# An antibody Fv against a TetR family regulator

The target is a bacterial regulatory protein of the TetR family, from Erwiniaceae. Its binding site is a helical surface that mixes hydrophobic residues, such as Leu69 and Leu140, with charged ones, such as Lys81, Glu143 and Lys150.

Target sequence: MKIPDQPAATEKPKGRPRSFDRDKALLKALDLFWRKGFEPASVAELCAAMEINPPSLYSAFGNKAKLFLEAVNYYETKYWKATWLRLDETQDIGEAIEGFFSEAADILLSPSAPCGCMVVLAAINVSAESTDVVRAVSVLRQEGKDLFEKRLVRAVQEKQLPADTNTVALATVLNTLLEGMSIEAKDGATLQSLKLIGQHATRLLHPLTIRN

Starting Fv: VH: QVQLTESGPGLVAPSQSLSITCTVSGFFSIFTGFHWVRQPPGKGLEWLVVIDDDDDKYYNSALKSRLSISKDNSKSQVFLKMNSLQTDDTAMYYCARSITYMYWGQGTTLTVSS VL: DIELTQSPATLSVTPGDSVSLSCRASQSVSFELHWYQQKSHESPRLLIKYTTVLQSGIPSRFSGSGSGTDFTLSINSVETEDFGMYFCQQGYSKPLTFGGGTKLEIK

The two are predicted to dock like this:
């Protein structure tokens, strides 16, 4: 992974003063993208929030799209990586799914950040002309489905789920729930109501009874 | 969809070095590894090297002394360097993106010849 | 390193035949065995991931089975576009490794 060029927050200036703190600027950009979305956030607004001028933005980050994608990488690493790893590490599939969604509820309602998932909310209305962002968001959303799918295939192989489980469809349903929780969080859902989604998500693991 | 495009020199003399760039149309996610794999004409696939999501690097042990891999997240690029080329290094060189399975680029041909 | 041995090396068949291609691992790779098709002058294309899961857009005549060390790719009623090379790849342990391939060719 994947923010290898981002200096740690504890990094000291090395041999010369910096005109601005790149890490703090990135966090300001992340907050603006999270609140306004990718397209509505202008370069001028980003520069104001980051407390830098446009030449500094282009020199340090490349362009608005690259800045956004670096912010997305920071967001995914800080808020979600550990939760996705625990989905893989937890042995019991019921516990893995319930735990994942319980942690997702905590992340989506974190008091230190805007409600909802930055990726879901900030990238929902990206124009087709922003091709790098469109492709990157599509990759991220597909990766969530792939991670659920891998976990479900393992559960089938370990006989925790029936051999005929449609793992692709179930992974898509779980990913849809996760994305929908961002909208619920933004609309003022309580932590308890979001955690109920996790409890009920485990019921999706049970096959429908086929009557003969 | 994710697209990977390799670019390299095409033809190189023996004993020189190879530098190939993979440009990724998507984005370097927190779970993505990038691999280089080669395929000599009419032969199978030979895995060369990976750089994973934690920037750890793993090499084909037979080729390790001649290989290096790096990436530039800001340019969405992955780089392969290979030293001391010989004629049996002639192959199609692919970059591939993985989480656990691979999505492949189109490949770029390297011919090592006088 | 985990070695993957594919057999047979070449399989000559008539369109309409059903075939099975074998991949054997030198040690367990659990369920993390993937299959790729490579047609002449093309890059490999993912067919099956995680032993059994058909990739989107791949015809249902392809299927995968197995676990641990023994894996099979099956093609029910081979079609003319199916001829080419087939590779297995394990994703369980680094370094990731490939089988030597099976060439599926017209009889």
């Amino acid at each position: 992974m994947k923010i290898p060029d981002q200096p740690a927050a504890t990094e000291k200036p090395k041999g010369r003063p910096r005109s601005f703190d790149r890490d703090k600027a990135l966090l300001k950009a992340l907050d603006l993208f999270w609140r306004k979305g990718f397209e509505p956030a202008s370069v001028a607004e980003l520069c104001a929030a980051m407390e830098i001028n446009p030449p500094s933005l282009y020199s340090a980050f490349g362009n608005k799209a690259k800045l956004f994608l670096e912010a997305v990488n920071y967001y995914e690493t800080k808020y979600w990586k550990a939760t996705w790893l625990r989905l893989d590490e937890t042995q019991d599939i019921g516990e893995a799914i319930e735990g994942f969604f319980s942690e997702a509820a905590d992340i989506l309602l974190s008091p230190s950040a805007p409600c909802g998932c930055m990726v879901v909310l900030a990238a929902i209305n990206v124009s087709a002309e922003s091709t790098d962002v469109v492709r990157a968001v599509s990759v991220l959303r597909q990766e969530g489905k792939d991670l659920f799918e891998k976990r479900l295939v393992r559960a089938v192989q370990e006989k925790q789920l029936p051999a005929d489980t449609n793992t692709v469809a179930l992974a898509t349903v779980l990913n849809t729930l996760l994305e929908g929780m961002s909208i619920e969080a933004k609309d003022g859902a309580t932590l308890q109501s979001l955690k109920l989604i996790g409890q009920h998500a485990t019921r999706l693991l049970h096959p429908l009874t086929i009557r003969n | 969809q994710v697209q990977l495009t390799e670019s390299g020199p095409g033809l190189v003399a023996p004993s020189q070095s190879l530098s190939i760039t993979c440009t990724v149309s998507g984005f370097f996610s927190i779970f993505t590894g990038f691999h280089w794999v080669r395929q000599p004409p009419g032969k199978g696939l030979e895995w060369l090297v990976v750089i994973d999501d934690d920037d750890d690097k793993y090499y084909n042990s037979a080729l390790k002394s001649r290989l290096s891999i790096s990436k530039d997240n800001s340019k969405s690029q992955v780089f392969l360097k290979m030293n001391s080329l010989q004629t049996d290094d002639t192959a199609m060189y692919y970059c591939a993106r993985s989480i656990t399975y691979m999505y492949w680029g189109q490949g770029t041909t390297l011919t090592v010849s006088s | 390193d985990i070695e993957l041995t594919q057999s047979p090396a070449t399989l000559s068949v008539t369109p309409g035949d059903s075939v099975s291609l074998s991949c054997r691992a030198s040690q367990s790779v659990s369920f993390e065995l993937h299959w790729y098709q490579q047609k002449s002058h093309e890059s490999p294309r993912l067919l099956i991931k995680y032993t059994t899961v058909l990739q989107s857009g791949i015809p249902s005549r392809f299927s995968g089975s197995g676990s641990g060390t023994d894996f099979t790719l099956s093609i029910n009623s081979v079609e003319t576009e199916d001829f080419g090379m087939y590779f297995c790849q394990q994703g369980y342990s680094k370094p990731l490794t490939f089988g030597g391939g099976t060439k599926l060719e017209i009889k």

All structures and binding effects described here are computed, and none has been measured. Numbering runs sequentially along each chain, without an antibody numbering scheme. Binder residues carry the label VH or VL, and unlabelled residues belong to the target. Each round is compared with the baseline, the best design up to that point.

## CDR-H1 and its partners on the helices

Round 1 tests VH G33A, at a CDR-H1 glycine with no lasting target contact. The mutation is predicted to be neutral. Alanine makes no steady contact either, so the methyl group seems to be accommodated without adding anything, and the baseline stays.

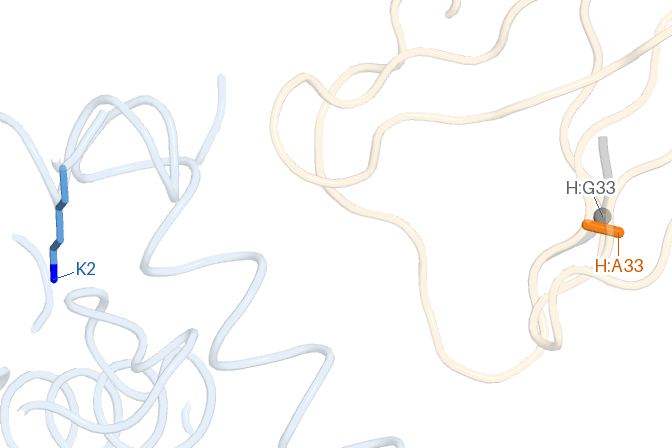
VH G33A near target Lys2, with the old side chain in gray, the new one in orange and the target in blue. Dashes in these pictures mark polar contacts in a single prediction; the description keeps to bonds found in a majority of the models.

Round 2 combines VH F27T with VL F31L/E32W. VH Phe27 lies against Leu69, Val72, Asn73, Ala136 and Leu140. In CDR-L1, VL Phe31 covers Lys150, Val153, Arg154 and Gln157, while VL Glu32 pairs with Lys150. The variant scores far below the baseline. It cannot be placed reliably on the target, so its contacts are unknown. Removing aromatic packing at both ends of the site, along with a salt bridge, plausibly explains the drop.

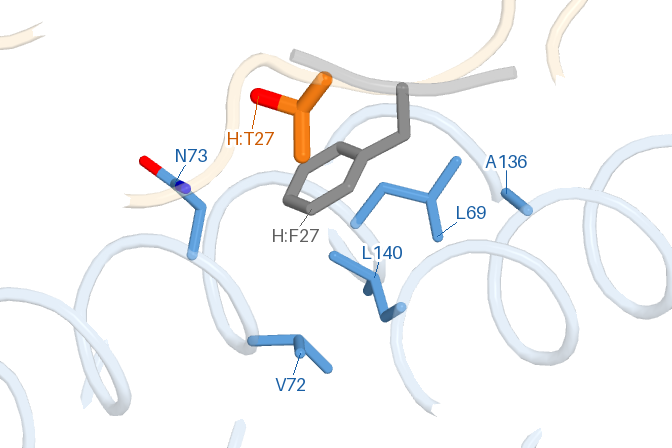
VH F27T with target Leu69, Val72, Asn73, Ala136 and Leu140.

Round 3 introduces VH I30D/D53L. VH Ile30 rests against Glu76, Thr77 and Lys81, and VH Asp53, in CDR-H2, forms a salt bridge to Lys81. The pair is expected to reduce affinity and is dropped. VH Asp30 offers only a backbone hydrogen bond to Asn73, VH Leu53 just grazes Lys81, and VH Thr32 loses its hydrogen bond to Glu143. Trading packing for a carboxylate near acidic Glu76 may contribute.

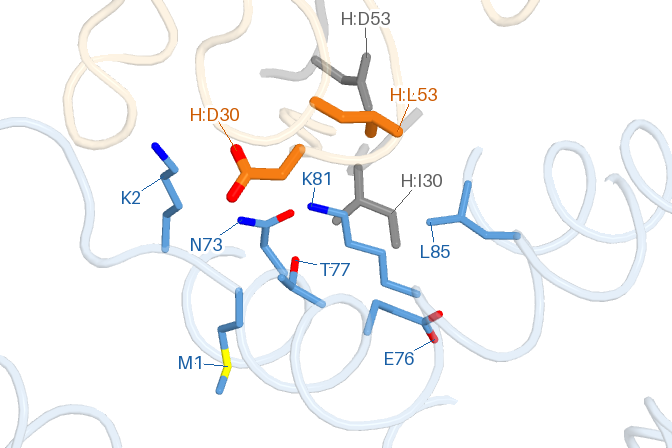
VH I30D/D53L near target Asn73, Glu76, Thr77 and Lys81.

Round 4 makes VH F31R/T32S/D53Y. VH Phe31 contacts Lys81, Trp84 and Leu147, VH Thr32 hydrogen-bonds to Glu143, and VH Asp53 pairs with Lys81. This set is predicted to be beneficial and becomes the baseline. VH Arg31 bridges Glu76 and Glu143 while touching Leu147, and VH Tyr53 lies against Asn73 and hydrogen-bonds to it. VH Ser32 only brushes Glu143, and VH Asp54 loses its own bridge to Lys81. A positive charge between glutamates is an attractive explanation, although no single mutation is isolated.

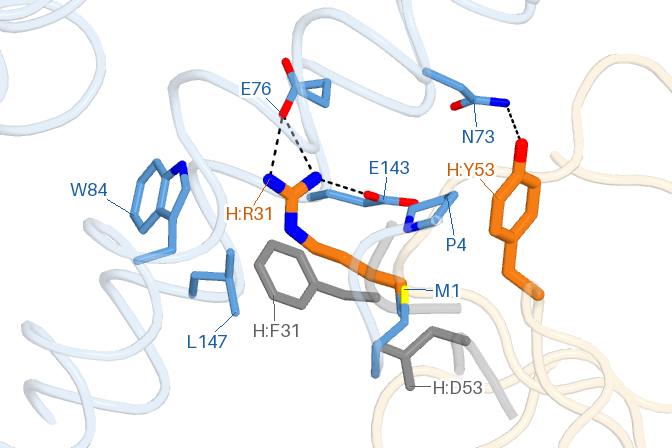
VH F31R/D53Y with target Asn73, Glu76, Trp84, Glu143 and Leu147.

Round 5 joins VH S29R/R97Y to VL Y50L. VH Ser29 hydrogen-bonds to Glu143, VH Arg97 in CDR-H3 forms a salt bridge with it, and VL Tyr50 in CDR-L2 covers Lys150 and Val153. The result scores below the baseline. VH Arg29 reaches Asn73, Glu76, Leu140 and Glu143, and VL Leu50 keeps the tyrosine's partners. However, VH Tyr97 only skims Val139, VH Phe27 leaves Leu140, and VH Ile30 leaves Lys81. The new arginine may crowd its neighbors while duplicating the work of VH Arg31.

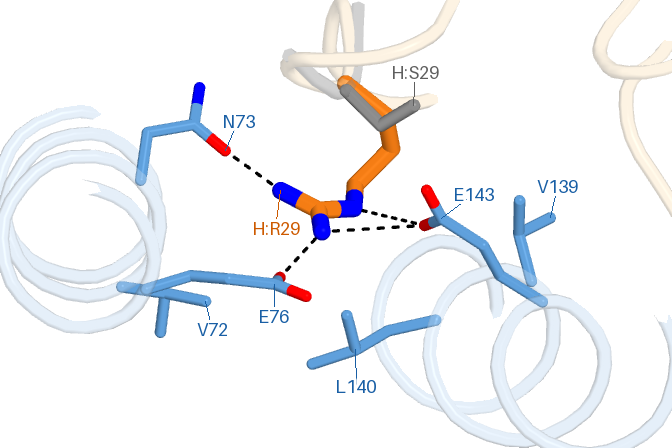
VH S29R among target Asn73, Glu76, Leu140 and Glu143.

Round 6 tests VH S32A, removing the hydroxyl of a serine in marginal contact with Glu143. Predicted affinity is essentially unchanged, so serine stays. Alanine has no steady partner, and VH Asp54 regains Lys81. The hydroxyl appears dispensable.

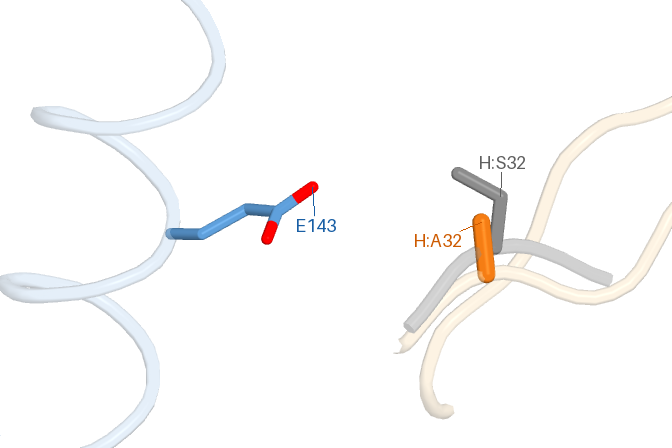
VH S32A beside target Glu143.

## The light-chain loops and their heavy-chain neighbors

Round 7 pairs VH G33L with VL K94Y, in CDR-L3. Neither original residue holds a steady target contact. Together the mutations are expected to enhance affinity, and both are carried forward. VH Leu33 meets Ile3, while VL Tyr94 lies against Met1, Ile3 and Pro4. VH Val50 and VH Asp52 also close around Ile3, and VH Asp54 pairs with Lys81 again, although VH Arg31 leaves Leu147. The likely gain is a hydrophobic cradle for the target's N-terminal tail. The alanine of round 1 was perhaps too short for this, or lacked the accompanying tyrosine.

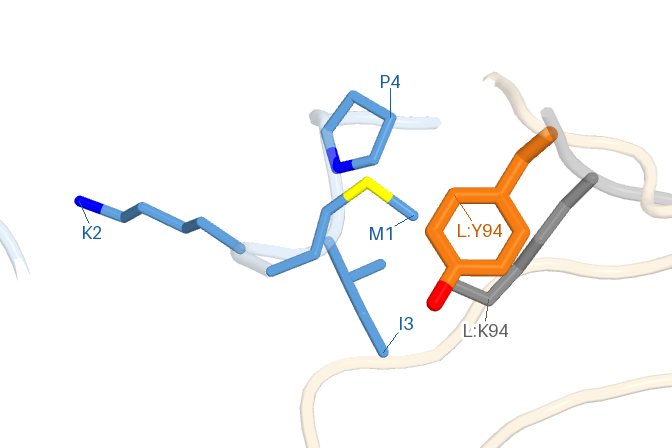
VL K94Y with target Met1, Lys2, Ile3 and Pro4.

Round 8 combines VH D52A with VL Y50R. VH Asp52 borders Ile3, and VL Tyr50 covers Lys150 and Val153. The prediction is strongly deleterious. The Fv shifts, VH Ala52 loses Ile3, and VH Tyr58 comes away from Pro4 and Gln6. VL Arg50 gains a backbone hydrogen bond with Gln157 but sits close to Lys150, which VL Phe31 no longer touches. Charge repulsion and a loosened tail probably both contribute.

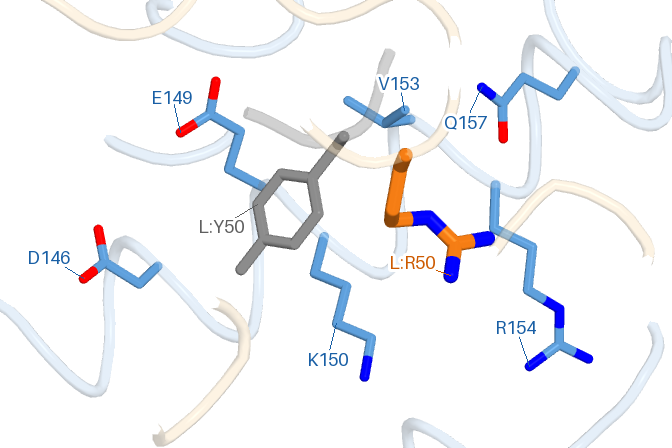
VL Y50R near target Glu149, Lys150, Val153 and Gln157.

Round 9 makes VH I30L/D54S/R97I. VH Ile30 contacts Asn73, Glu76, Thr77 and Lys81, while VH Asp54 and VH Arg97 form salt bridges to Lys81 and Glu143, respectively. Affinity is expected to fall, so the baseline holds. VH Leu30 retains much of the packing, but neither VH Ser54 nor VH Ile97 finds a partner. The lost ion pairs are the likeliest cause. Suspicion falls especially on VH Arg97, which round 5 also removed, since round 4 improved despite losing the VH Asp54 bridge.

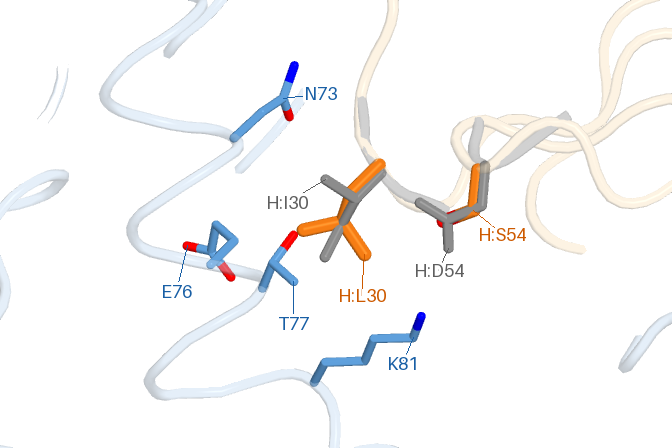
VH I30L/D54S with target Asn73, Glu76, Thr77 and Lys81.

Round 10 tests VH S32D/Y53F with VL F31W. VH Ser32 lies at the edge of Glu143, VH Tyr53 hydrogen-bonds to Asn73, and VL Phe31 spans Lys150, Val153, Arg154 and Gln157. This combination is predicted to be deleterious. VH Asp32 puts a negative charge beside Glu143, VH Phe53 touches Asn73 without the hydrogen bond, and VL Trp31 keeps only Arg154 and Gln157. Repulsion and a poorer ring fit may outweigh a new bridge from VH Asp56 to Lys14.

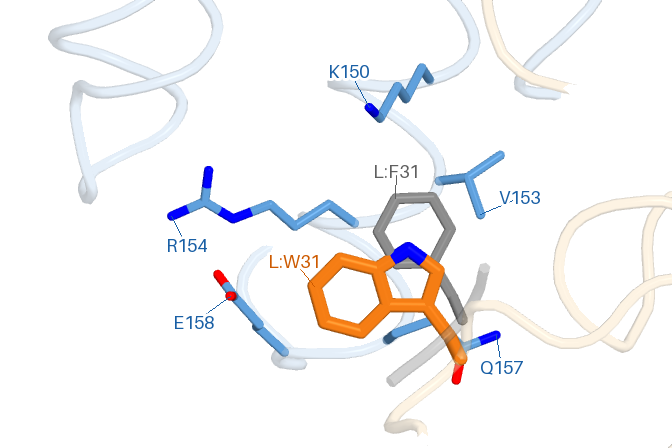
VL F31W with target Lys150, Val153, Arg154 and Gln157.

Round 11 brings together VH I30Q/Y53F and VL E32Q. VH Ile30 sits against Asn73, Glu76, Thr77 and Lys81, VH Tyr53 engages Asn73, and VL Glu32 pairs with Lys150. The variant scores about level with the baseline and is not adopted. In a shifted pose, VH Gln30 hydrogen-bonds to Thr77, VH Phe53 moves to Trp84, Leu85 and Leu147, and VL Gln32 hydrogen-bonds to Glu149. These gains seem to offset lost contacts, including the VH Arg31 bridge to Glu143 and some packing around Ile3.

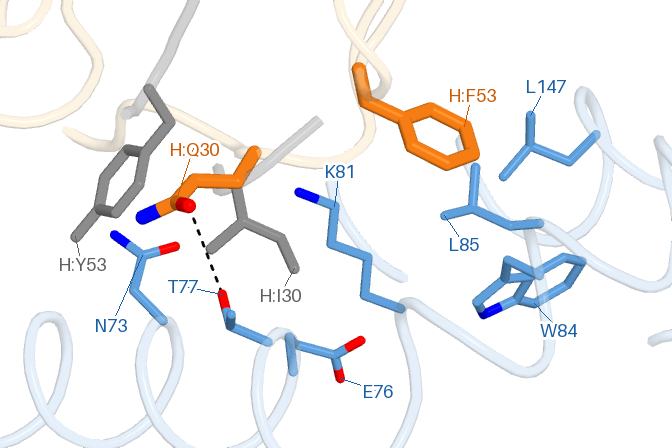
VH I30Q/Y53F with target Asn73, Thr77, Trp84, Leu85 and Leu147.

## Along CDR-H2 and CDR-H1

Round 12 makes VH D56T, at a CDR-H2 aspartate that just reaches Ile3. No appreciable change in affinity is predicted, and aspartate stays. Threonine has no steady contact, which suggests that the original touch matters little.

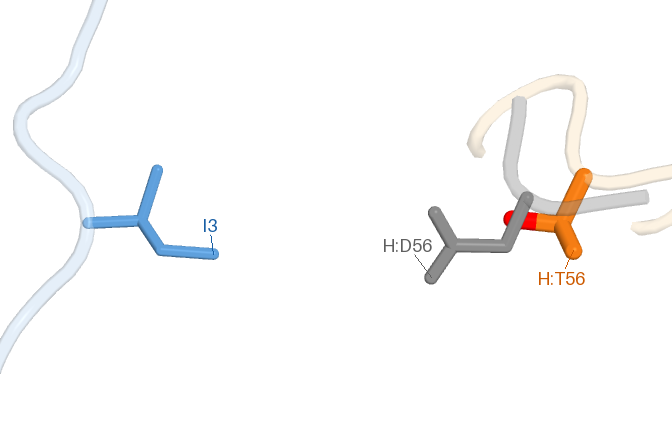
VH D56T near target Ile3.

Round 13 combines VH V50I/D56Y with VL T52K. VH Val50 lies against Ile3, whereas VH Asp56 only grazes Ile3 and VL Thr52 only grazes Gln157. The set is expected to reduce affinity sharply. The pose moves, and none of the new side chains holds the target. VH Leu33 and VH Asp52 lose Ile3, and VH Tyr58 loses Pro4. Extra bulk may leave the tail too little room, though the lysine's role cannot be separated.

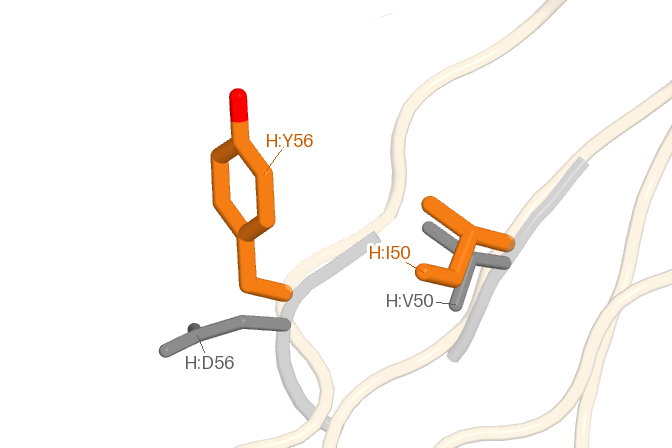
VH V50I/D56Y, with the old binder laid onto the new pose and no target residue close enough to draw.

Round 14 lengthens the acidic partner of Lys81 with VH D54E. The mutation is predicted to be neutral and is not kept. Glutamate forms the same salt bridge, presumably because the flexible lysine accommodates either length.

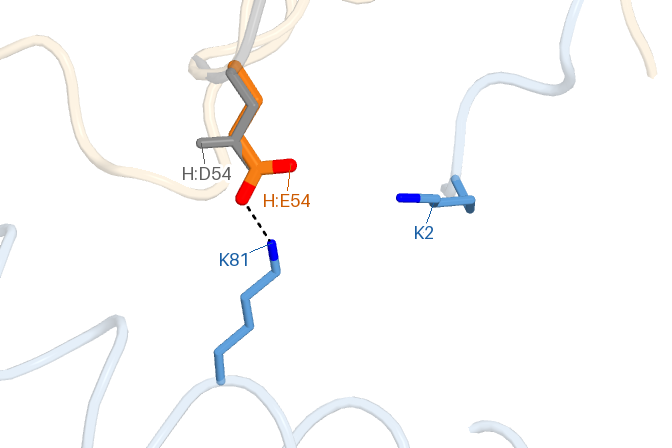
VH D54E with target Lys2 and Lys81.

Round 15 tests VH I30L/Y58W/I99L. VH Ile30 contacts Asn73, Glu76, Thr77 and Lys81, VH Tyr58 supports Pro4 and Gln6, and VH Ile99 in CDR-H3 rests against Glu143. The variant falls far below the baseline. Both leucines still touch the helices, but the pose shifts, VH Trp58 has no steady partner, and VH Leu33, VH Val50 and VH Asp52 all release Ile3. The larger ring may dislodge the tail, so even conservative substitutions can be costly in combination.

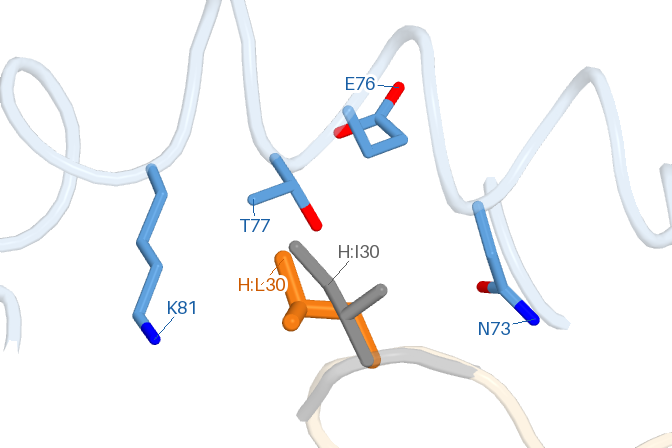
VH I30L with target Asn73, Glu76, Thr77 and Lys81.

Round 16 makes VH G26T, at a CDR-H1 glycine in faint contact with Arg135. This mutation is expected to enhance affinity and is retained. Threonine fits against Arg135 and Val139, probably covering surface that glycine leaves open. Here the gain can be assigned to a single mutation.

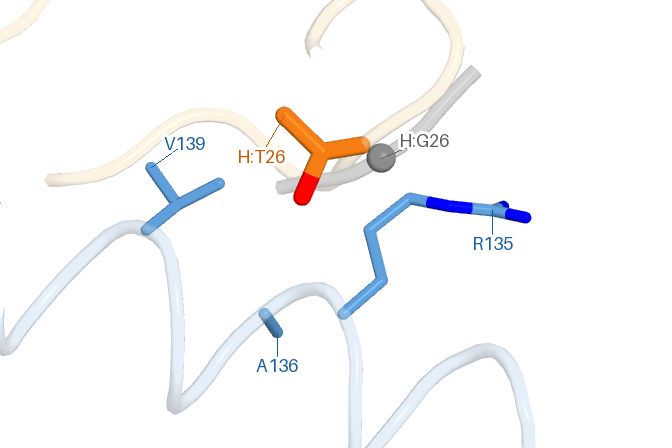
VH G26T with target Arg135, Ala136 and Val139.

## The assembled interface

The best design carries VH G26T/F31R/T32S/G33L/D53Y and VL K94Y. It scores far above the starting Fv, and its interface is predicted with confidence.

Final Fv: VH: QVQLTESGPGLVAPSQSLSITCTVSTFFSIRSLFHWVRQPPGKGLEWLVVIDYDDDKYYNSALKSRLSISKDNSKSQVFLKMNSLQTDDTAMYYCARSITYMYWGQGTTLTVSS VL: DIELTQSPATLSVTPGDSVSLSCRASQSVSFELHWYQQKSHESPRLLIKYTTVLQSGIPSRFSGSGSGTDFTLSINSVETEDFGMYFCQQGYSYPLTFGGGTKLEIK

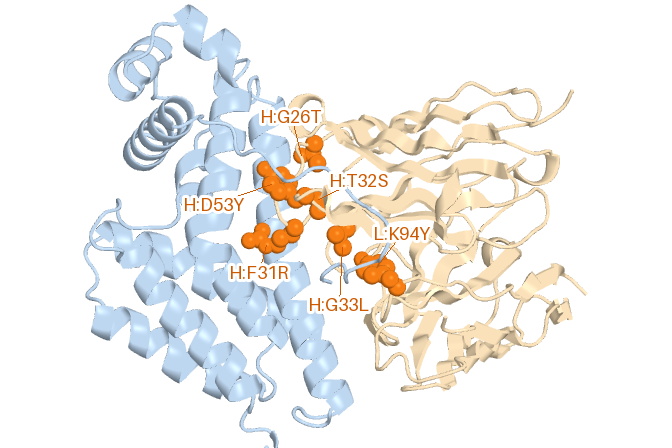
The whole final complex, with the target in pale blue, the binder in pale orange and side chains that differ from the start as orange spheres.

On the helices, the predictions favor a small branched side chain at VH 26 for Arg135 and Val139, and the ring of VH Phe27 for Leu69, Ala136 and Leu140. They favor arginines at VH 31 and VH 97 for the acidic patch of Glu76 and Glu143. VH Ile30 and VH Tyr53 cover the surface around Asn73, although polar VH Gln30 with VH Phe53 is tolerated in another pose. Either acid at VH 54 suits Lys81, and serine or alanine suffices at VH 32. Around Lys150 and Val153, the preferred arrangement keeps VL Phe31 and VL Tyr50, with VL Glu32 supplying the opposite charge.

For the N-terminal tail, the predictions favor a snug, mostly hydrophobic cradle: VH Leu33, VH Val50, VH Asp52 and VL Tyr94 around Ile3, with VH Tyr58 against Pro4 and Gln6. They disfavor variants that enlarge the lining of this cradle, replace VH Arg97, strip aromatic rings from both ends of the site, or put like charges beside Glu143 or Lys150. Most of these preferences are inferred from mutations made together, so they apply more securely to the patches than to any one residue.